# Nanobody mutations against an FCP1 homology domain-containing protein

The target is an FCP1 homology domain-containing protein from Pseudomonadota.

Target sequence: MTLALDLEGTLISTAHSQIPRPGLRHFLTLCEALFPRIVIFTAVQEPTFRPIAKLLVADGFAPAWFADIEYVEWQGVIKDLRFIPNASVSEIVLVDDFEPFVHKEQKTQWVSIANFDPPYAGDNEFERVLKRLEHYVFADN

Starting nanobody, numbered sequentially along the chain: EVQLVESGGGLVQAGESLRLSCAASGSDLNLKWSGWYRQPPGKQREGVAAINIFDDLIYAESVKGRFAISKANAKNTVYLQMNSLRPEDTAVYYCKVAASRRFYWGQGTQVTVSS

Modelled complex:
Amino acid sequence: MTLALDLEGTLISTAHSQIPRPGLRHFLTLCEALFPRIVIFTAVQEPTFRPIAKLLVADGFAPAWFADIEYVEWQGVIKDLRFIPNASVSEIVLVDDFEPFVHKEQKTQWVSIANFDPPYAGDNEFERVLKRLEHYVFADN
Amino acid sequence: EVQLVESGGGLVQAGESLRLSCAASGSDLNLKWSGWYRQPPGKQREGVAAINIFDDLIYAESVKGRFAISKANAKNTVYLQMNSLRPEDTAVYYCKVAASRRFYWGQGTQVTVSS
């Protein structure tokens, strides 16, 4: 099982504002326990992403492994899960807030999350998403 | 490395109760997620119940209201309380845990429910 995570609107506000979603560290900690492979699958280019990830770790909002998370190289306007190397689509779960990026034939692999936008306080979407992710792990027998 | 030992299985009559235990031993015993699975005779293994480090719970629909998963963190032990047992609950029961970025499985314990 491979977990693919969007960045903007999912884990943080935007690459510019870089506000961590409430519960980010807790969410990533459980993801690491549940998934042997975790990748970042974002429209934010890697040279911009890596400093953001390092700041999240340094500020205590993400666990240390997040700074070195595998980055998916891709292009175009659709997050086709076939861009993720060495995995079949059926073995991938994508968490993303933006449905138009989700490949229409891969929606069974998509766990939606509400866009993280202002006002940022009081957001608890990670609790709901974790329950969905745990069901994928529970079903894997 | 983590080693899991299930215990508490056996032969019971329908309507009776059993409590399964899964004792974890070894190094790095920070159990972040624990689950019980079962394999009925001639069928695929299926999930029964799960609990994470924050005590969030999952149950298969077939066992809701009858089975309860719990843990004793100080003893590194996960339990499955099985009440109102039915013949269709007959299976080998397996413990599965997440620790140190890996999943570990127990060897299984037989539960047989006679009518």

All structures and binding outcomes here come from prediction, not from measurement.

## Phe103 to Tyr

The Phe103 to Tyr variant is predicted to be a greatly improved binder and becomes the parent. In CDR3, Phe103 rests against target Leu34 and Val137. Tyrosine instead lies against target Met1 and Pro36 and hydrogen bonds to the Leu34 backbone, while binder Lys96 gains a salt bridge to target Asp140. The hydroxyl probably gives the ring a polar anchor without sacrificing aromatic packing.

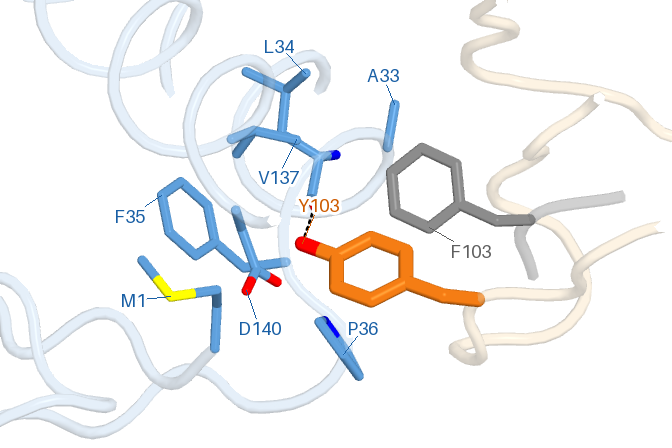
Phe103 to Tyr near target Met1, Leu34 and Pro36, with the old side chain gray, the new one orange and target residues blue. These views use one predicted model apiece and draw its polar contacts as dashes; only those that persist from model to model count as bonds in the text.

## Phe54 to Asn, Asp56 to Ile, Tyr103 to Leu

This variant is computed to bind far worse than the parent and has no reliable pose. In CDR2, it removes the Phe54 ring from target His26 and Leu30, and the Asp56 charge from beside target Glu134. Leu103 cannot supply tyrosine's side-chain hydrogen bond. Losing both rings may outweigh any relief of charge repulsion.

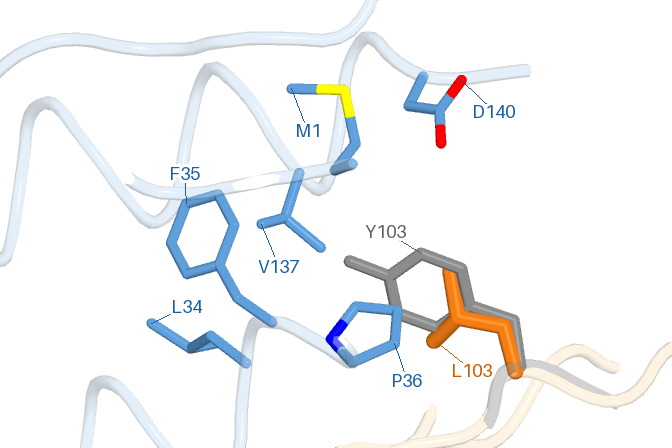
Tyr103 to Leu, overlaid on the parent's pose near target Met1, Leu34 and Pro36.

## Phe54 to Glu, Arg102 to Glu, Tyr103 to Ile

Predicted binding after these mutations is far worse than the parent's, with no dependable placement. The same rings are lost, and binder Arg102, which only grazes target Pro36, reverses charge. A carboxylate at position 54 probably suits target Leu30 poorly, but the effects cannot be separated.

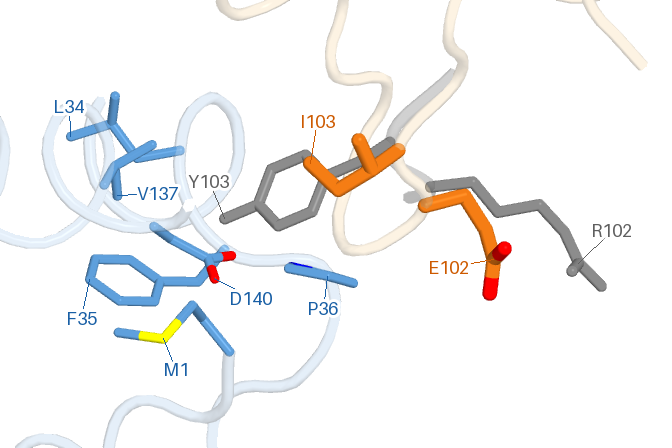
Tyr103 to Ile and Arg102 to Glu, overlaid on the parent's pose near target Leu34 and Pro36.

## Trp33 to Tyr, Asp56 to Val

Grafting this pair onto the parent loosens its modelled grip. In CDR1, Tyr33 keeps tryptophan's contacts with target Leu34 and Val137, while Val56 replaces an acid near target Glu134 and touches target Lys131. Binder Asn52 shifts its packing from target Leu30 to Glu134. Binder Lys32 loses a salt bridge to target Glu32, and binder Tyr37 loses packing against target Phe138, which may explain the decline.

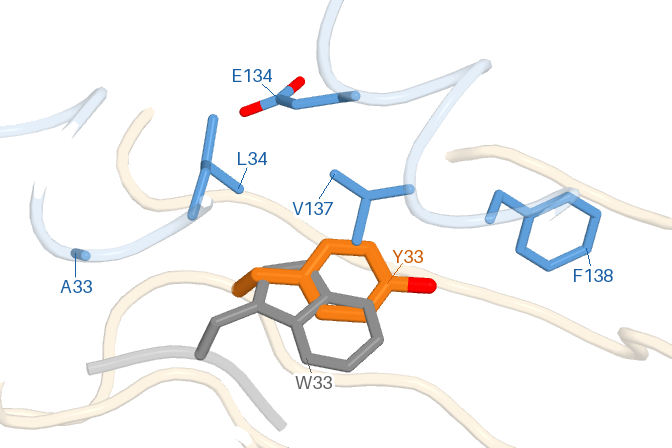
Trp33 to Tyr beside target Leu34, Glu134 and Val137.

## Trp33 to Tyr

Alone, Trp33 to Tyr reduces predicted target engagement relative to the parent. The smaller ring keeps target Val137 but loses Leu34, and binder Asn52 no longer packs against target Leu30. In this background, tryptophan seems to cover the hydrophobic patch better.

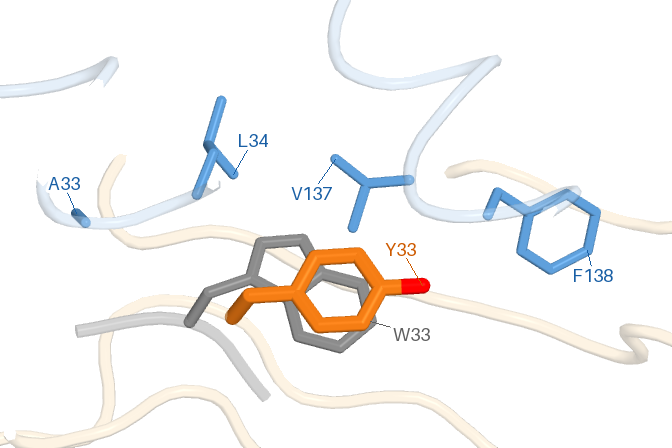
Trp33 to Tyr beside target Ala33, Leu34 and Val137.

## Trp33 to Tyr, Ile58 to Leu, Ala98 to Met

This variant behaves as a much improved binder in prediction and becomes the parent. Tyr33 contacts both target Leu34 and Val137. Leu58, in CDR2, keeps target His135 and Phe138 but gives up Glu134. In CDR3, Ala98 only brushes target Ala33, whereas Met98 reaches target Pro36. Binder Ile53 also picks up target Thr29, although the Lys96 salt bridge and Tyr103's contact with target Met1 lapse.

Because Tyr33 alone is unfavorable, the gain probably involves Met98, Leu58 or the combination. Methionine's long nonpolar side chain is a plausible contributor, but its effect is not isolated.

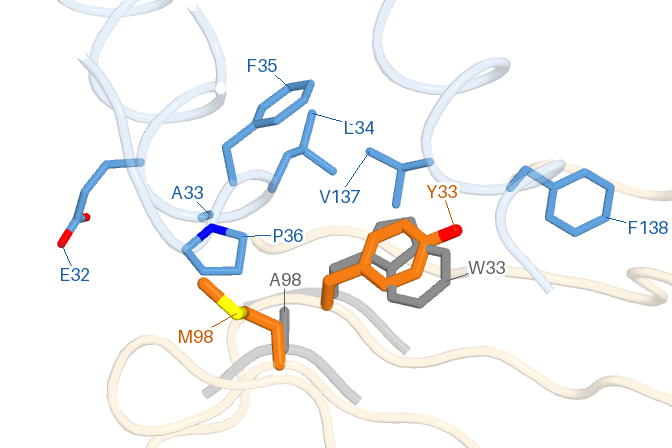
Trp33 to Tyr and Ala98 to Met near target Leu34, Pro36 and Val137.

## Lys32 to Ile

The Lys32 to Ile variant is expected to be a far worse binder than the parent, and no convincing pose emerges. In the parent's CDR1, Lys32 pairs with target Glu32 and lies against target Ala33. Branched, uncharged isoleucine cannot make that salt bridge, suggesting that charge, reach or both matter here.

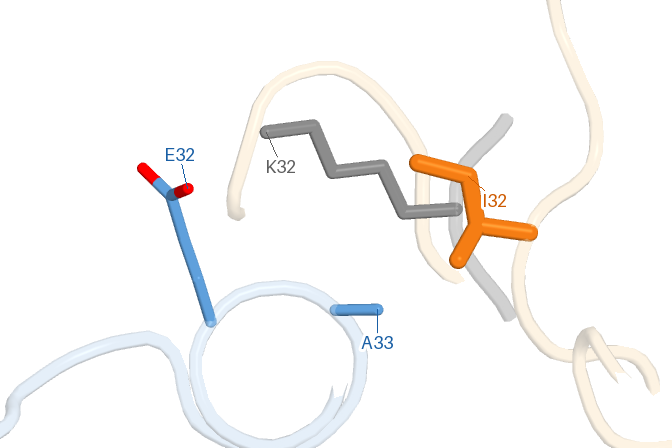
Lys32 to Ile beside target Glu32 and Ala33.

## Phe54 to Leu, Arg101 to Lys, Tyr103 to Gly

Computed binding after these mutations falls far below the parent's, leaving the pose uncertain. In the parent, Phe54 covers target His26, Thr29 and Leu30, while Arg101 only skims the target. Glycine removes Tyr103's hydrogen bond and its packing against target Leu34 and Pro36. As the most drastic change it is the likeliest cause, though the others may contribute.

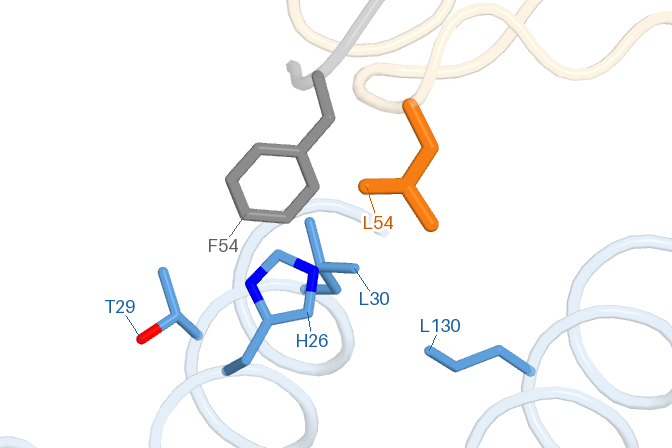
Phe54 to Leu near target His26, Thr29 and Leu30.

## Tyr33 to Val

Putting Tyr33 to Val into the parent greatly weakens its predicted hold. Val33 keeps target Leu34 and makes a backbone hydrogen bond with target Ala33, but no longer reaches Val137. Binder Tyr103 regains target Met1, yet the Lys32 salt bridge breaks, and binder Ile53 and Phe54 leave target Thr29. Valine appears too short to span the target helices bearing Leu34 and Val137.

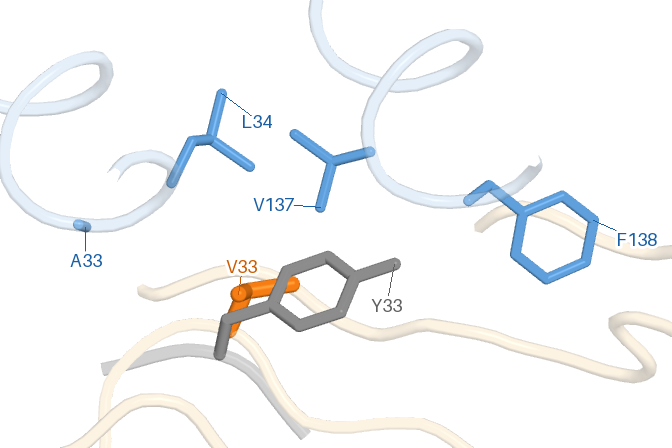
Tyr33 to Val near target Ala33, Leu34 and Val137.

## Asn52 to Ile, Phe54 to Met

Together these CDR2 mutations improve modelled engagement, and the variant becomes the parent. Asn52 touches target Leu30 and hydrogen bonds to Glu134; Ile52 instead packs against target Leu34 and Glu134. Met54 keeps no consistent contact, so the Phe54 ring is dispensable in this setting.

Binder Tyr33 gains a backbone hydrogen bond with target Ala33, and the Lys96 salt bridge returns, while binder Ile53 and Leu58 lose target Thr29 and His135, respectively. Better nonpolar coverage of target Leu34 may outweigh the losses, but neither mutation is tested alone.

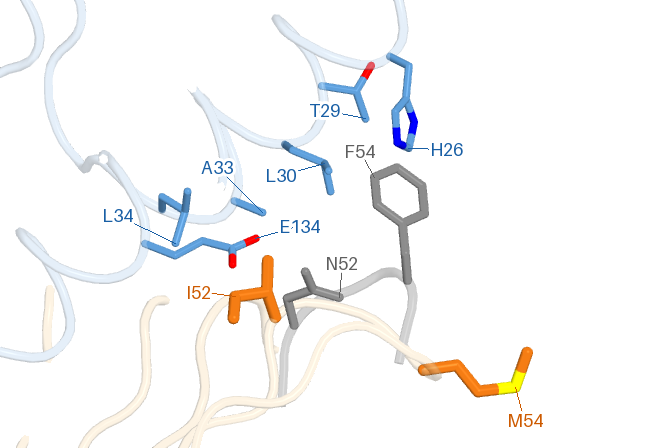
Asn52 to Ile and Phe54 to Met near target Leu30, Leu34 and Glu134.

## Leu58 to Ile, Tyr59 to Phe

This variant is predicted to be about equivalent to the parent and is not carried forward. Either isomer at binder position 58 contacts target Glu134 and Phe138, and either ring at 59 hardly meets Phe138. The unchanged contacts fit these conservative swaps.

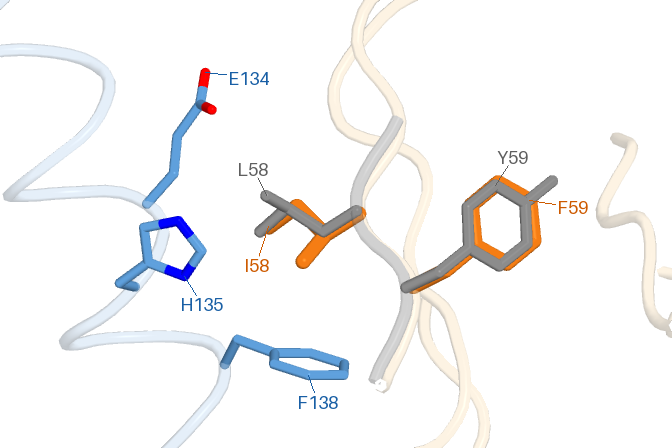
Leu58 to Ile and Tyr59 to Phe near target Glu134, His135 and Phe138.

## Arg101 to Val, Tyr103 to Gly

This CDR3 variant is computed to be a far worse binder than the parent and cannot be placed reliably. The parent's Arg101 now forms a salt bridge with target Glu32 and rests on Pro36. Valine removes that charge, and glycine strips the ring from target Met1 and Pro36, along with its bond to Leu34. Either loss could be responsible.

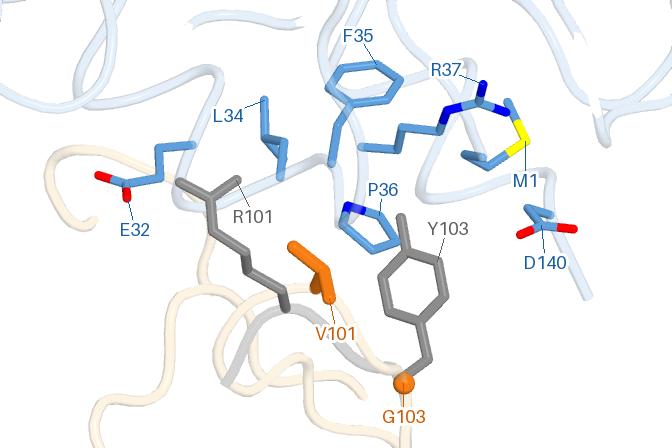
Tyr103 to Gly and Arg101 to Val, overlaid on the parent's pose near target Met1, Glu32 and Pro36.

## Lys32 to Ile, Ile52 to Glu, Asp56 to Asn

Expected binding after these mutations is far poorer than the parent's, with no trustworthy pose. Ile32 repeats an unfavorable change beside target Ala33. Glu52 would bring an acid against the target's nonpolar Leu34 and acidic Glu134, and Asn56 forfeits the salt bridge Asp56 now makes with target Lys131. All three may contribute.

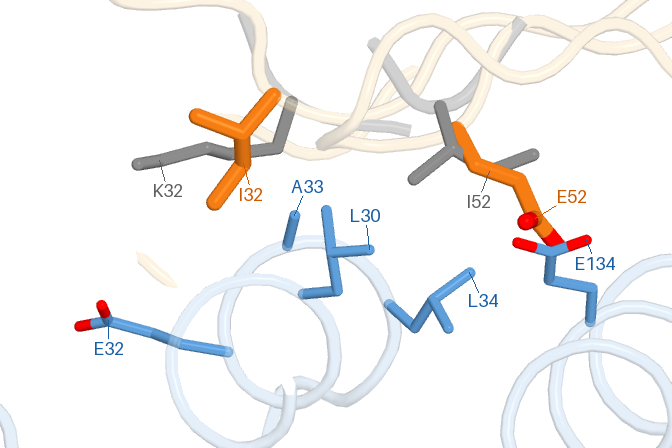
Lys32 to Ile and Ile52 to Glu, overlaid on the parent's pose near target Ala33, Leu34 and Glu134.

## Tyr33 to Phe, Asp56 to Lys, Lys96 to Phe

Adding these mutations to the parent sharply loosens its predicted grip, and the pose is unresolved. Phe33 retains a ring that could suit target Leu34 and Val137. However, Lys56 would face a like charge in target Lys131, and Phe96 cannot reproduce lysine's salt bridge and hydrogen bond to target Asp140. The charge changes are the more plausible causes.

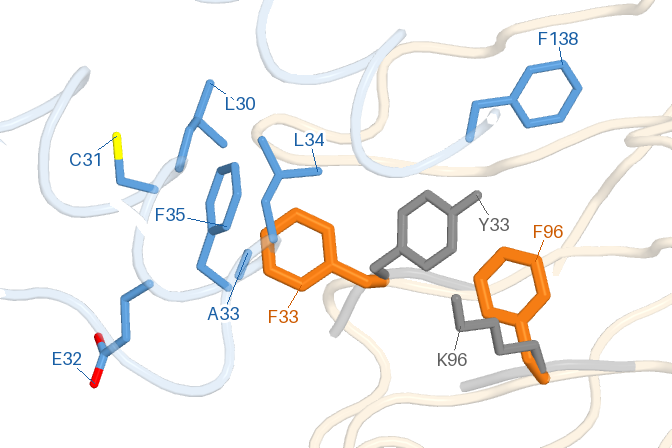
Tyr33 to Phe and Lys96 to Phe, overlaid on the parent's pose near target Ala33, Leu34 and Phe138.

## Ala50 to Lys

Ala50 to Lys greatly reduces computed engagement relative to the parent and yields no credible pose. In CDR2, Ala50 sets its methyl group against target Phe138. A long, charged side chain probably fits poorly in this close nonpolar contact.

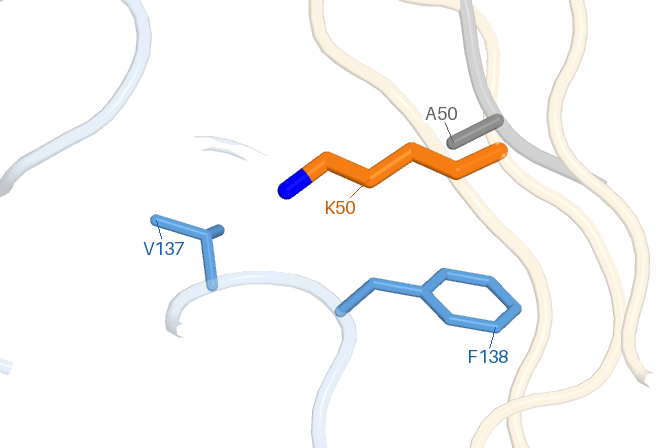
Ala50 to Lys beside target Val137 and Phe138.

## Tyr33 to Arg

The Tyr33 to Arg variant is predicted to be severely compromised compared with the parent, with no settled placement. Arginine would put a flexible, charged side chain where the ring covers target Leu34 and Val137. Length alone apparently cannot replace aromatic packing.

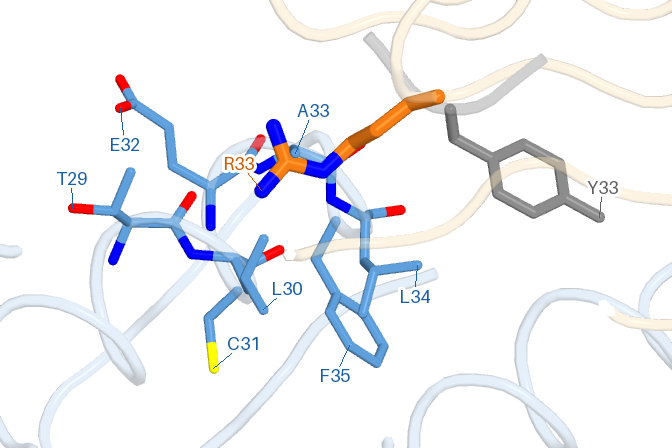
Tyr33 to Arg, overlaid on the parent's pose near target Leu30, Ala33 and Leu34.

## The resulting design and the target's preferences

The best design carries Trp33 to Tyr, Asn52 to Ile, Phe54 to Met, Ile58 to Leu, Ala98 to Met and Phe103 to Tyr. It is predicted to bind far better than the starting nanobody, with a confidently modelled interface.

Final sequence: EVQLVESGGGLVQAGESLRLSCAASGSDLNLKYSGWYRQPPGKQREGVAAIIIMDDLLYAESVKGRFAISKANAKNTVYLQMNSLRPEDTAVYYCKVMASRRYYWGQGTQVTVSS

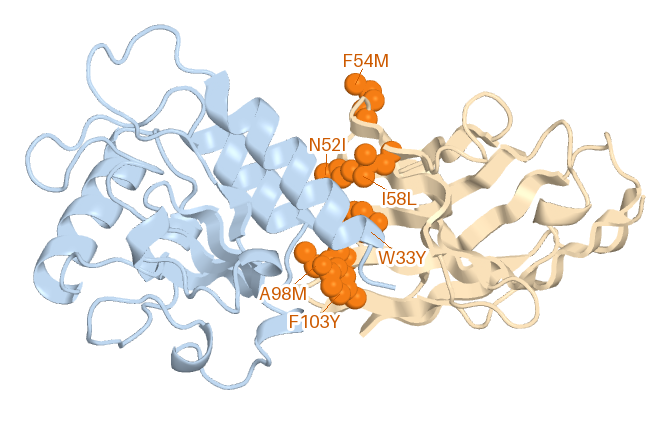
The whole final complex, with the target pale blue, the binder pale orange and side chains that differ from the start as orange spheres.

The predictions favor a binder that covers target Leu34, Val137 and Phe138 with nonpolar surface: an aromatic ring at 33, a small residue at 50, isoleucine at 52, and leucine or isoleucine at 58. Tyr33 is favored only in the company of Leu58 and Met98, and Ile52 is supported only alongside Met54. Beside target Pro36, tyrosine at 103 gives the clearest individual gain, combining packing with a hydrogen bond to the target backbone, and Met98 adds nonpolar contact.

Around this core, the favored design keeps Lys32 and pairs binder Asp56, Lys96 and Arg101 with target Lys131, Asp140 and Glu32, respectively, though those three pairings are never tested individually. Framework Tyr37, Arg45 and Trp105, all unmutated, hold the target's C-terminal end.

The predictions argue against valine or arginine at 33, isoleucine at 32 and lysine at 50. On the weaker evidence of combined mutations, they also discourage removing the ring at 103, placing an acid at 52 or disrupting the surrounding salt bridges.